# Substitutions in a nanobody modelled against a Ligilactobacillus equi resolvase

Target, a resolvase from Ligilactobacillus equi (possibly one domain of it): MLKPKEVSQILDVSVKTLQRWDAKGILVAQRTGHNRRFYSQDQIDKFLQNNSERLEIVSLKGLTSRQQAIIKDLLTDFRKANQVTR

Starting nanobody, numbered sequentially along the chain: QVQLVESGGGLVQAGGSLRLSCAASGSISSFNNMGWYRQAPGKQREVVATSDSDGDTFYADSVKGRFTISRDNDKNTVDLQMNNLKPEDTADYYCRAIRRPLPLGYSTYWGQGTQVTVSS

Co-folded model of the target and the binder:
Amino acid sequence: MLKPKEVSQILDVSVKTLQRWDAKGILVAQRTGHNRRFYSQDQIDKFLQNNSERLEIVSLKGLTSRQQAIIKDLLTDFRKANQVTR
Amino acid sequence: QVQLVESGGGLVQAGGSLRLSCAASGSISSFNNMGWYRQAPGKQREVVATSDSDGDTFYADSVKGRFTISRDNDKNTVDLQMNNLKPEDTADYYCRAIRRPLPLGYSTYWGQGTQVTVSS
Repeated sequence: MLKPKEVSQILDVSVKTLQRWDAKGILVAQRTGHNRRFYSQDQIDKFLQNNSERLEIVSLKGLTSRQQAIIKDLLTDFRKANQVTR
Repeated sequence: QVQLVESGGGLVQAGGSLRLSCAASGSISSFNNMGWYRQAPGKQREVVATSDSDGDTFYADSVKGRFTISRDNDKNTVDLQMNNLKPEDTADYYCRAIRRPLPLGYSTYWGQGTQVTVSS
């Protein structure tokens, strides 16, 4: 059983971010009988596995400057929609 | 690619001490989190101690006051000093390193493990 502060150190995020992730369904905390958040080790290991970094280099060669801008804006929007920064 | 190599395990009498060491090899120069985990036969792997890149540490309740984690960011090593060992500390000990290069992007690396046996 891991407390929010312990998870924040493992995942390199703030406790406030963990609260936002819980509310958004990104990483849903379990609750004690006193309504305090906790996480299992299995839960954290699966989160790391499901969010493993895959560095893929995709060339934008052959696209116009406008097409490249649209793709970059879309990536930015997806990253913000996931609310995983910090 | 990254390879983690543990050392320092072995057989020790209850009340004794061991120092585990973990070195990360490869082209990666830094990690957001490094730590030690353990797994006893028939049990789930559990966290023992972790250290982030700022030097903040976490210890499992069962090892607080007995174990000390230390990290050298220049050498990419993490050590676990284990004092006052108990038979309950008998387990395979694994080093883990975590990178977070993207907001929702983690790279997780595990060592092969080193056995610690504490005889009563």

All structures were computed, and every verdict on binding came from a predicted score for the interface rather than a measurement.

1. N33K replaced a CDR1 asparagine that hydrogen-bonded to the backbone of target Q9. By the score, the variant was far inferior to the starting design, which remained the reference. No reliable pose emerged, perhaps because lysine was too long or too charged for this spot.

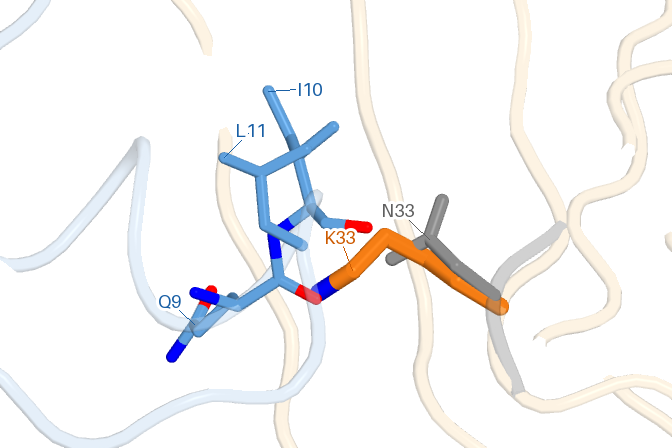
N33K laid onto the earlier pose near target Q9, I10 and L11, with the old side chain gray, the new one orange and target residues blue. Only one of the repeated predictions is pictured each time, with dashes for its possible hydrogen bonds; only those that persist from model to model count as bonds in the text.

2. D52N altered a CDR2 aspartate with no stable target contact. The result was superior and became the reference. N52 grazed target Q9, binder N33 gained packing on target I10, and binder P103 left target T85. Removing an unpaired charge at the interface edge may have helped.

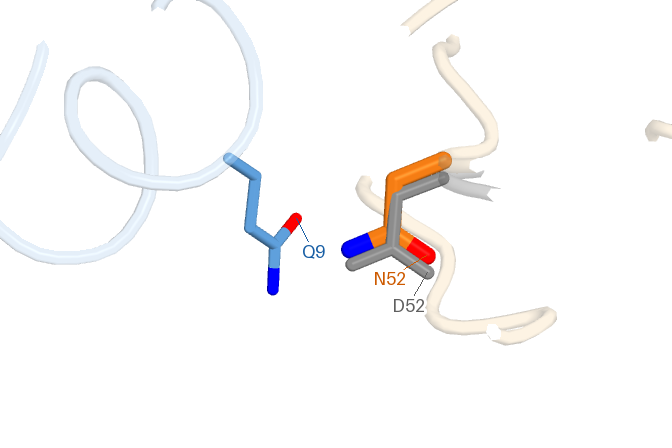
D52N beside target Q9.

3. N33D put an acid in place of the amide touching target Q9 and I10. It scored as far inferior and gave no trustworthy pose. Aspartate matches asparagine in size, so its charge or lost hydrogen-bond donor was the likely cause.

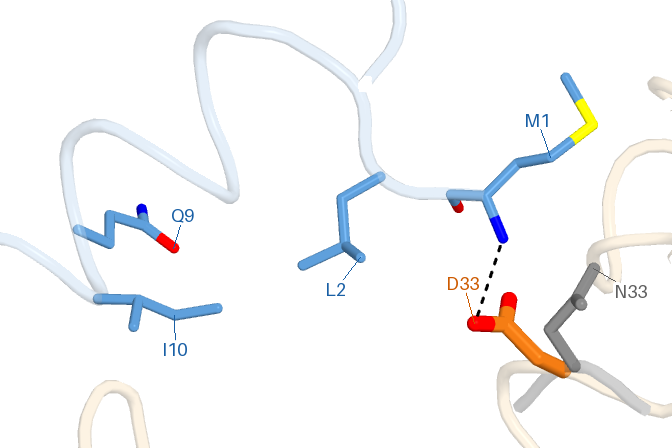
N33D with target M1, L2, Q9 and I10.

4. N52Y came with Y106I in CDR3. N52 had grazed target Q9, while Y106 hydrogen-bonded to the backbone of target L11, packed on L11 and L48, and paired its own backbone with N51 and E53. The pair proved far inferior. No pose was dependable; losing so connected a tyrosine was a plausible cause, though not isolated.

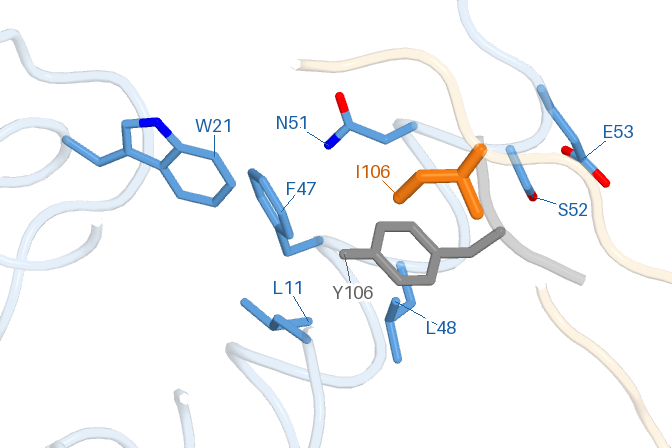
Y106I amid target L11, W21, F47, L48, N51 and E53.

5. N32R and F58Y changed an asparagine that hydrogen-bonded to and packed on target D12, and a phenylalanine resting on target E6. The score placed the variant far below the reference. It could not be docked with confidence, and either enlarged side chain might have crowded the interface.

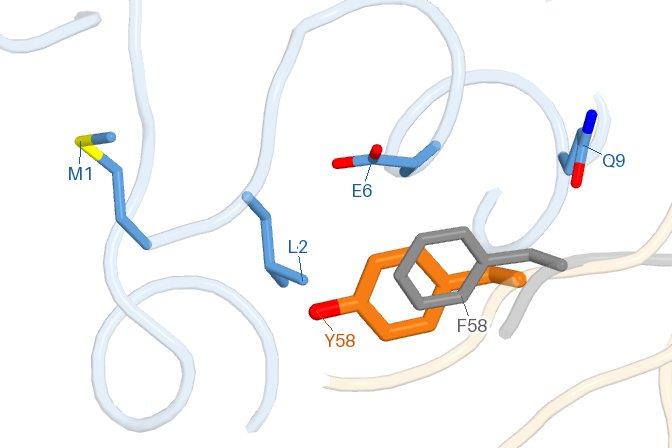
F58Y near target L2, E6 and Q9.

6. N32H accompanied P103L, which replaced a CDR3 proline then lying against target V84. This design was far inferior. Its placement was uncertain, and a disturbed bond to target D12 could not be told apart from a loosened loop.

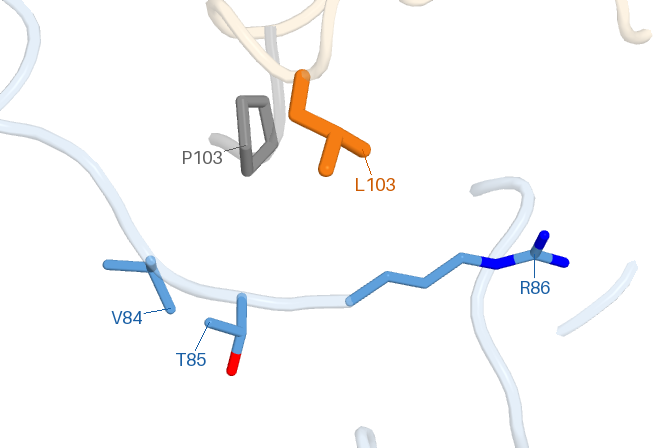
P103L laid onto the earlier pose by target V84, T85 and R86.

7. N33M and S107Y replaced residues that hydrogen-bonded to the backbones of target Q9 and E53, respectively. The outcome was inferior by the score. M33 packed on target I10 and Y107 on E53, but both hydrogen bonds vanished, and packing apparently did not compensate.

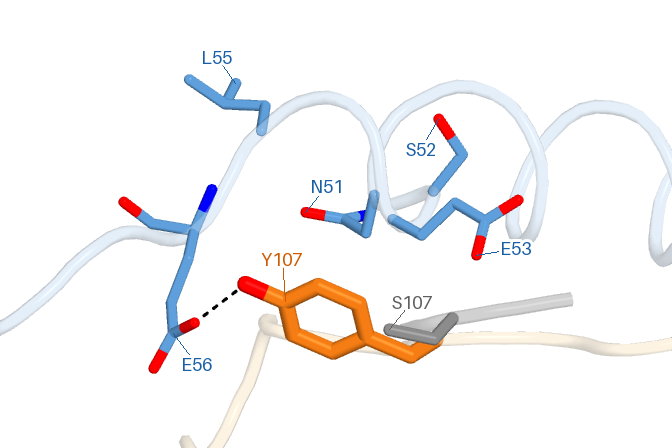
S107Y near target N51, S52 and E53.

8. N33T substituted threonine for the asparagine contacting target Q9 and I10. The score was essentially unchanged, and the reference kept N33. T33 hydrogen-bonded to the backbone of both residues and packed on I10, while contacts elsewhere were gained and lost. The position seemed to accept a small, neutral hydrogen-bond donor.

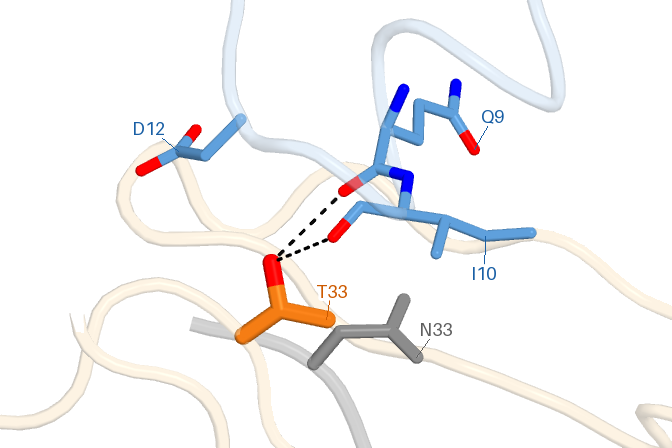
N33T with target Q9, I10 and D12.

9. R99D reversed a CDR3 charge lacking a steady partner, and L102F enlarged a leucine packed on target E53. Together they were inferior. D99 found no partner either and F102 still lay on E53, so the contacts left the decline unexplained.

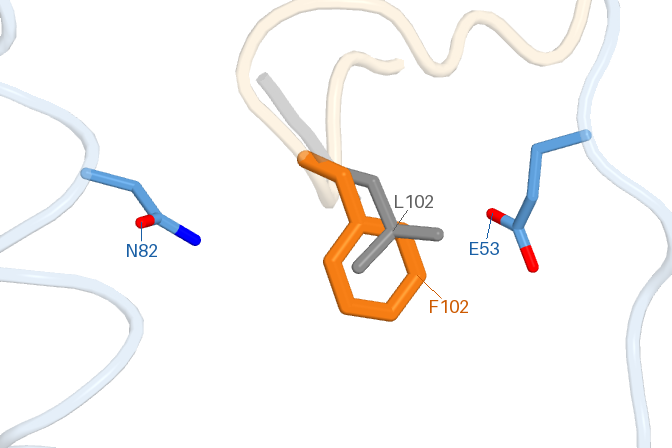
L102F by target E53 and N82, with the old binder laid onto the new pose.

10. F58T and G105M replaced the ring on target E6 and a glycine that brushed target N51 and E53. The score rated this pair superior, making it the reference. T58 packed on target E6 and Q9, and M105 on E53. Salt bridges formed from binder D61 to target K3 and binder R99 to target E53, and binder V47 met target L2. The broader interface probably helped, though neither substitution could be credited alone.

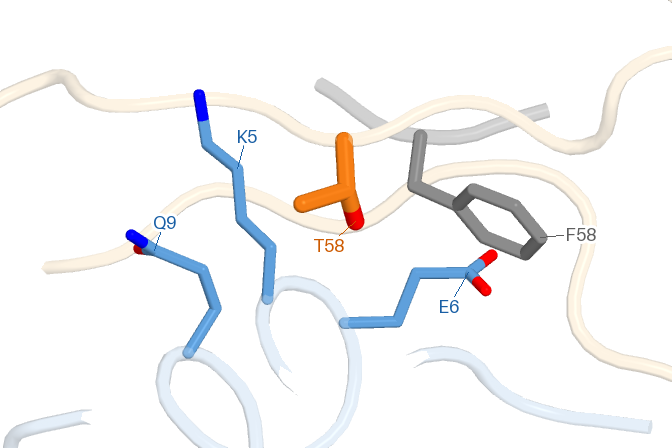
F58T near target K5, E6 and Q9.

11. N33H was combined with T50A, which shortened a CDR2 threonine lightly touching target Q9 and I10, the same residues N33 contacted. An inferior design resulted. H33 kept the I10 packing without the Q9 hydrogen bond, A50 had no stable contact, and framework contacts with target L2, K3 and Q41 disappeared. The grip around Q9 seemed to matter.

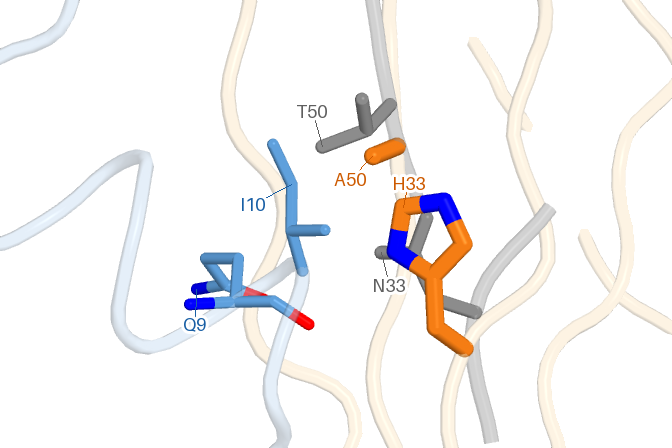
N33H and T50A beside target Q9 and I10.

12. L102G and T108A trimmed two CDR3 residues, a leucine by then packed on target R79 and a threonine skimming target L48. The variant was superior and was carried forward. G102 only brushed target N82 and V84, but A108 packed on L48 and binder L104 reached target F47. Less bulk may have let the loop settle against these hydrophobic helix residues.

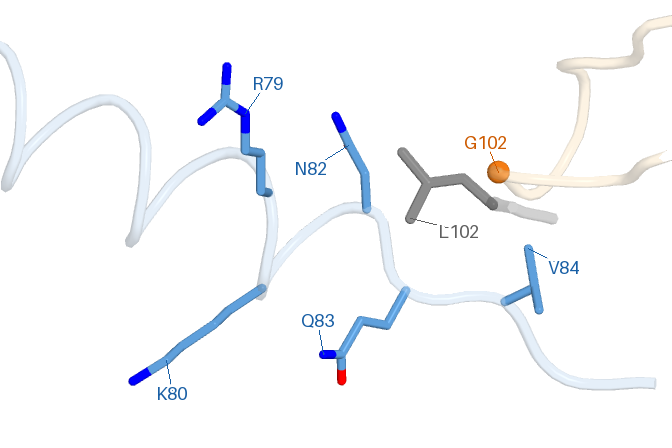
L102G near target R79, N82 and V84.

13. R96K and S107D altered the CDR3 arginine salt-bridged to target D45 and the serine hydrogen-bonded to target E53. By the score, they were far inferior. K96 kept the bridge, while D107 bonded to the E53 backbone but brought two negative charges together. Binder L104 also left target F47. Repulsion was a likely contributor, though the lysine was not tested alone.

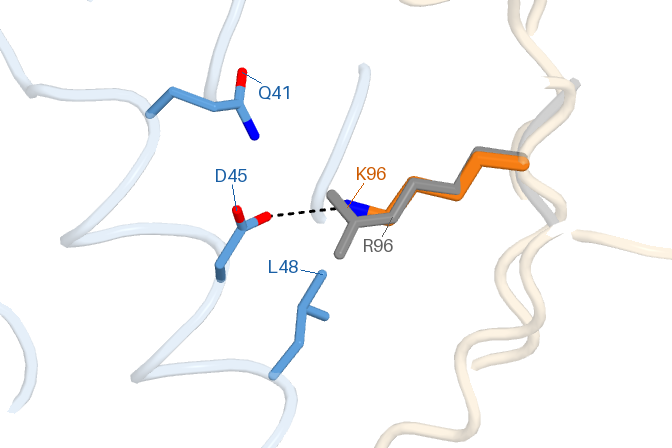
R96K with target Q41, D45 and L48.

14. P101Y replaced a proline grazing target E53, and Y106F removed the hydroxyl from the tyrosine bonded to the backbone of target L11. The variant ranked as far inferior. F106 retained its packing and backbone pairing but lost that bond, Y101 found no steady contact, and salt bridges to target K3 and R86 broke. The missing hydroxyl, a reshaped loop or both could have been responsible.

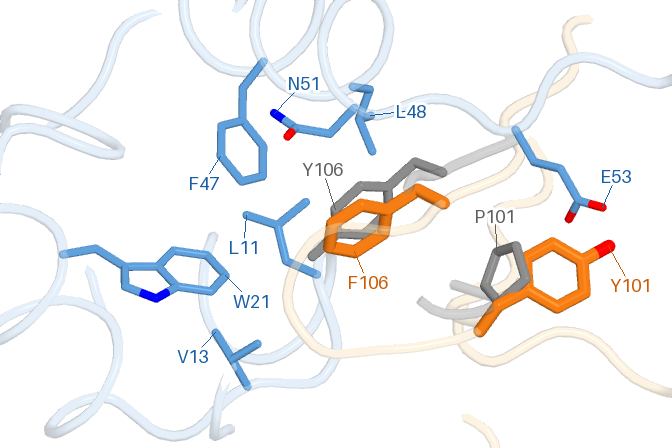
Y106F and P101Y with target L11, F47, L48, N51 and E53.

15. Y106E alone exchanged the ring packed on target L11, F47 and L48 for an acid. Its score was far inferior, and no credible pose was found. This hydrophobic patch presumably could not accommodate a charge in place of the ring.

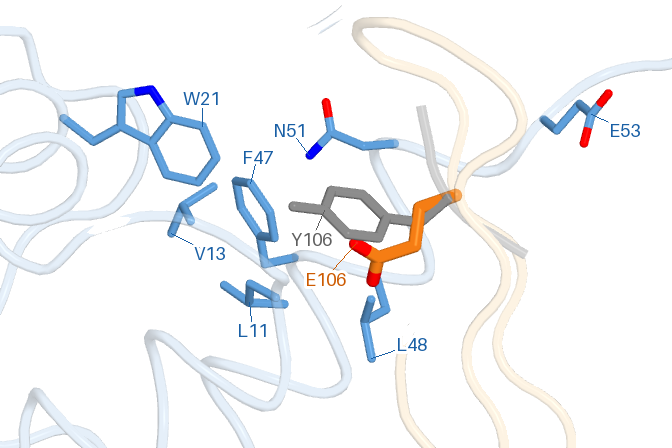
Y106E laid onto the earlier pose among target L11, W21, F47 and L48.

16. T50D and L104I changed residues packed on target I10 and on target W21 and F47, respectively. The pair came out far inferior. The pose shifted: D50 merely grazed target Q9 and I10, I104 kept only W21, and binder N33 lost its packing on I10. Charge beside I10 or altered branching at 104 may have unseated the binder.

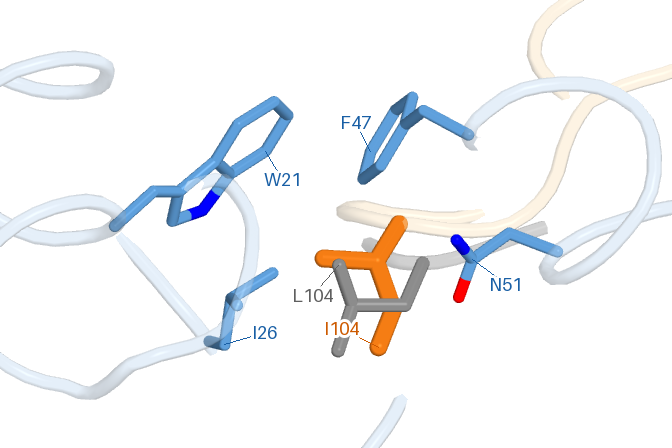
L104I near target W21, I26, F47 and N51.

17. R100M replaced a CDR3 arginine that hydrogen-bonded to the backbone of target D12 and packed on V84. This single substitution was far inferior. M100 made only faint contact with target L11 and D12, and binder D54 and P103 lost target R86 and V84. Arginine's polar head probably helped hold these two target loops against the binder.

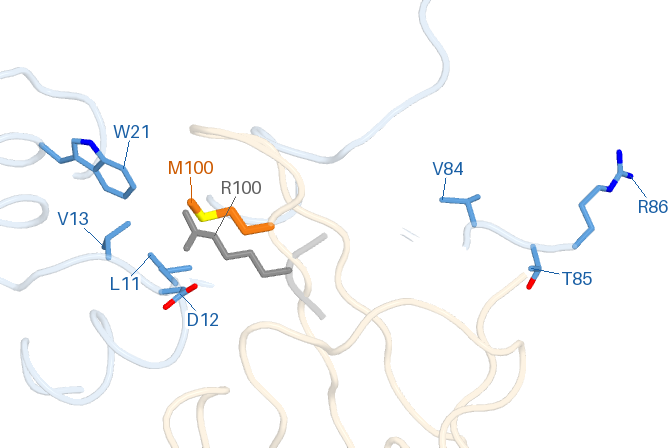
R100M with target L11, D12, V84 and R86.

18. N32R and R96H replaced the binder's partners for target D12 and D45. The score judged the result far inferior. R32 formed a salt bridge with D12, but H96 lost the one with D45 and only brushed target L48. Although framework R45 of the binder picked up target D45, the new bridges apparently did not make up for the original contacts.

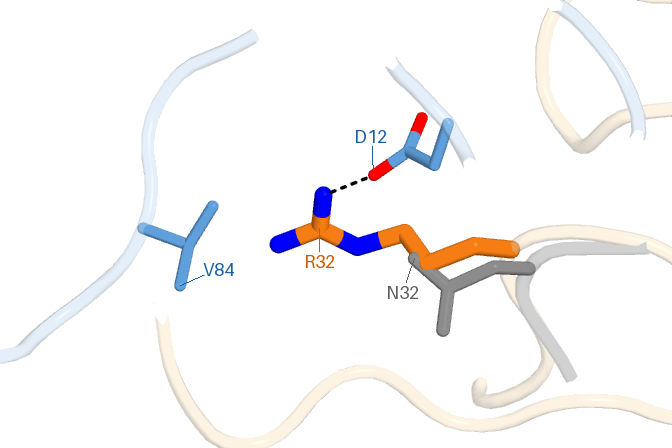
N32R beside target D12 and V84.

19. T58N and R100W changed the threonine on target E6 and Q9 and the arginine spanning target D12 and V84. Relative to the reference, this was far inferior, with no convincing pose. Loss of R100 could have sufficed, given step 17, but N58 may have contributed.

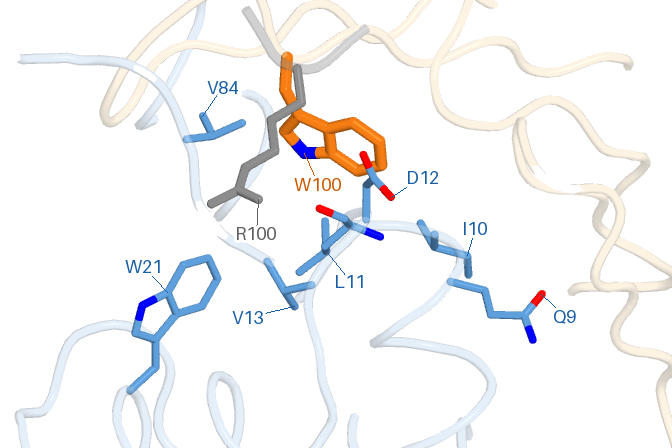
R100W laid onto the earlier pose near target L11, D12, W21 and V84.

The best design was that of step 12, carrying D52N, F58T, L102G, G105M and T108A. Its interface was confidently modelled, and its predicted binding was far superior to that of the start.

Final sequence: QVQLVESGGGLVQAGGSLRLSCAASGSISSFNNMGWYRQAPGKQREVVATSNSDGDTTYADSVKGRFTISRDNDKNTVDLQMNNLKPEDTADYYCRAIRRPGPLMYSAYWGQGTQVTVSS

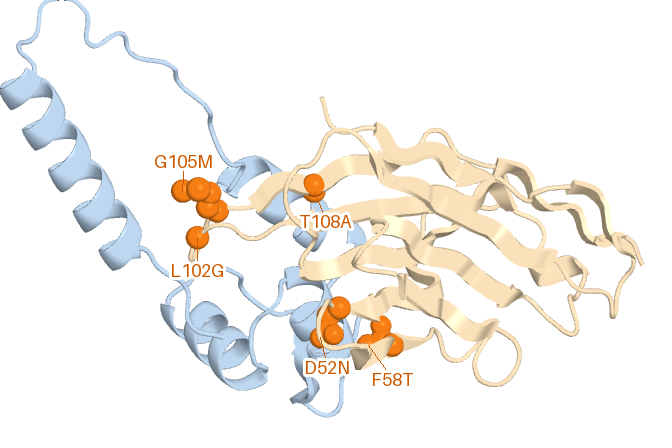
The final complex, with the target pale blue, the binder pale orange and side chains differing from the start as orange spheres.

The predictions favored a binder whose CDR3 covered the hydrophobic target residues L11, W21, F47 and L48, using tyrosine at 106 and leucine at 104. They favored arginine at binder 100 for the target D12 backbone, and the best design kept R96 against target D45, N32 against D12 and S107 against E53. Near target Q9 and I10, binder 33 needed a small, neutral donor, asparagine or threonine, and 52 did better as an amide than as an acid. Threonine at 58 with methionine at 105, and glycine at 102 with alanine at 108, were supported only as pairs. The predictions argued against charge at binder 33, an acid at 106 and loss of R100, and, less certainly, against acids at 50 or 107 and larger residues at 32.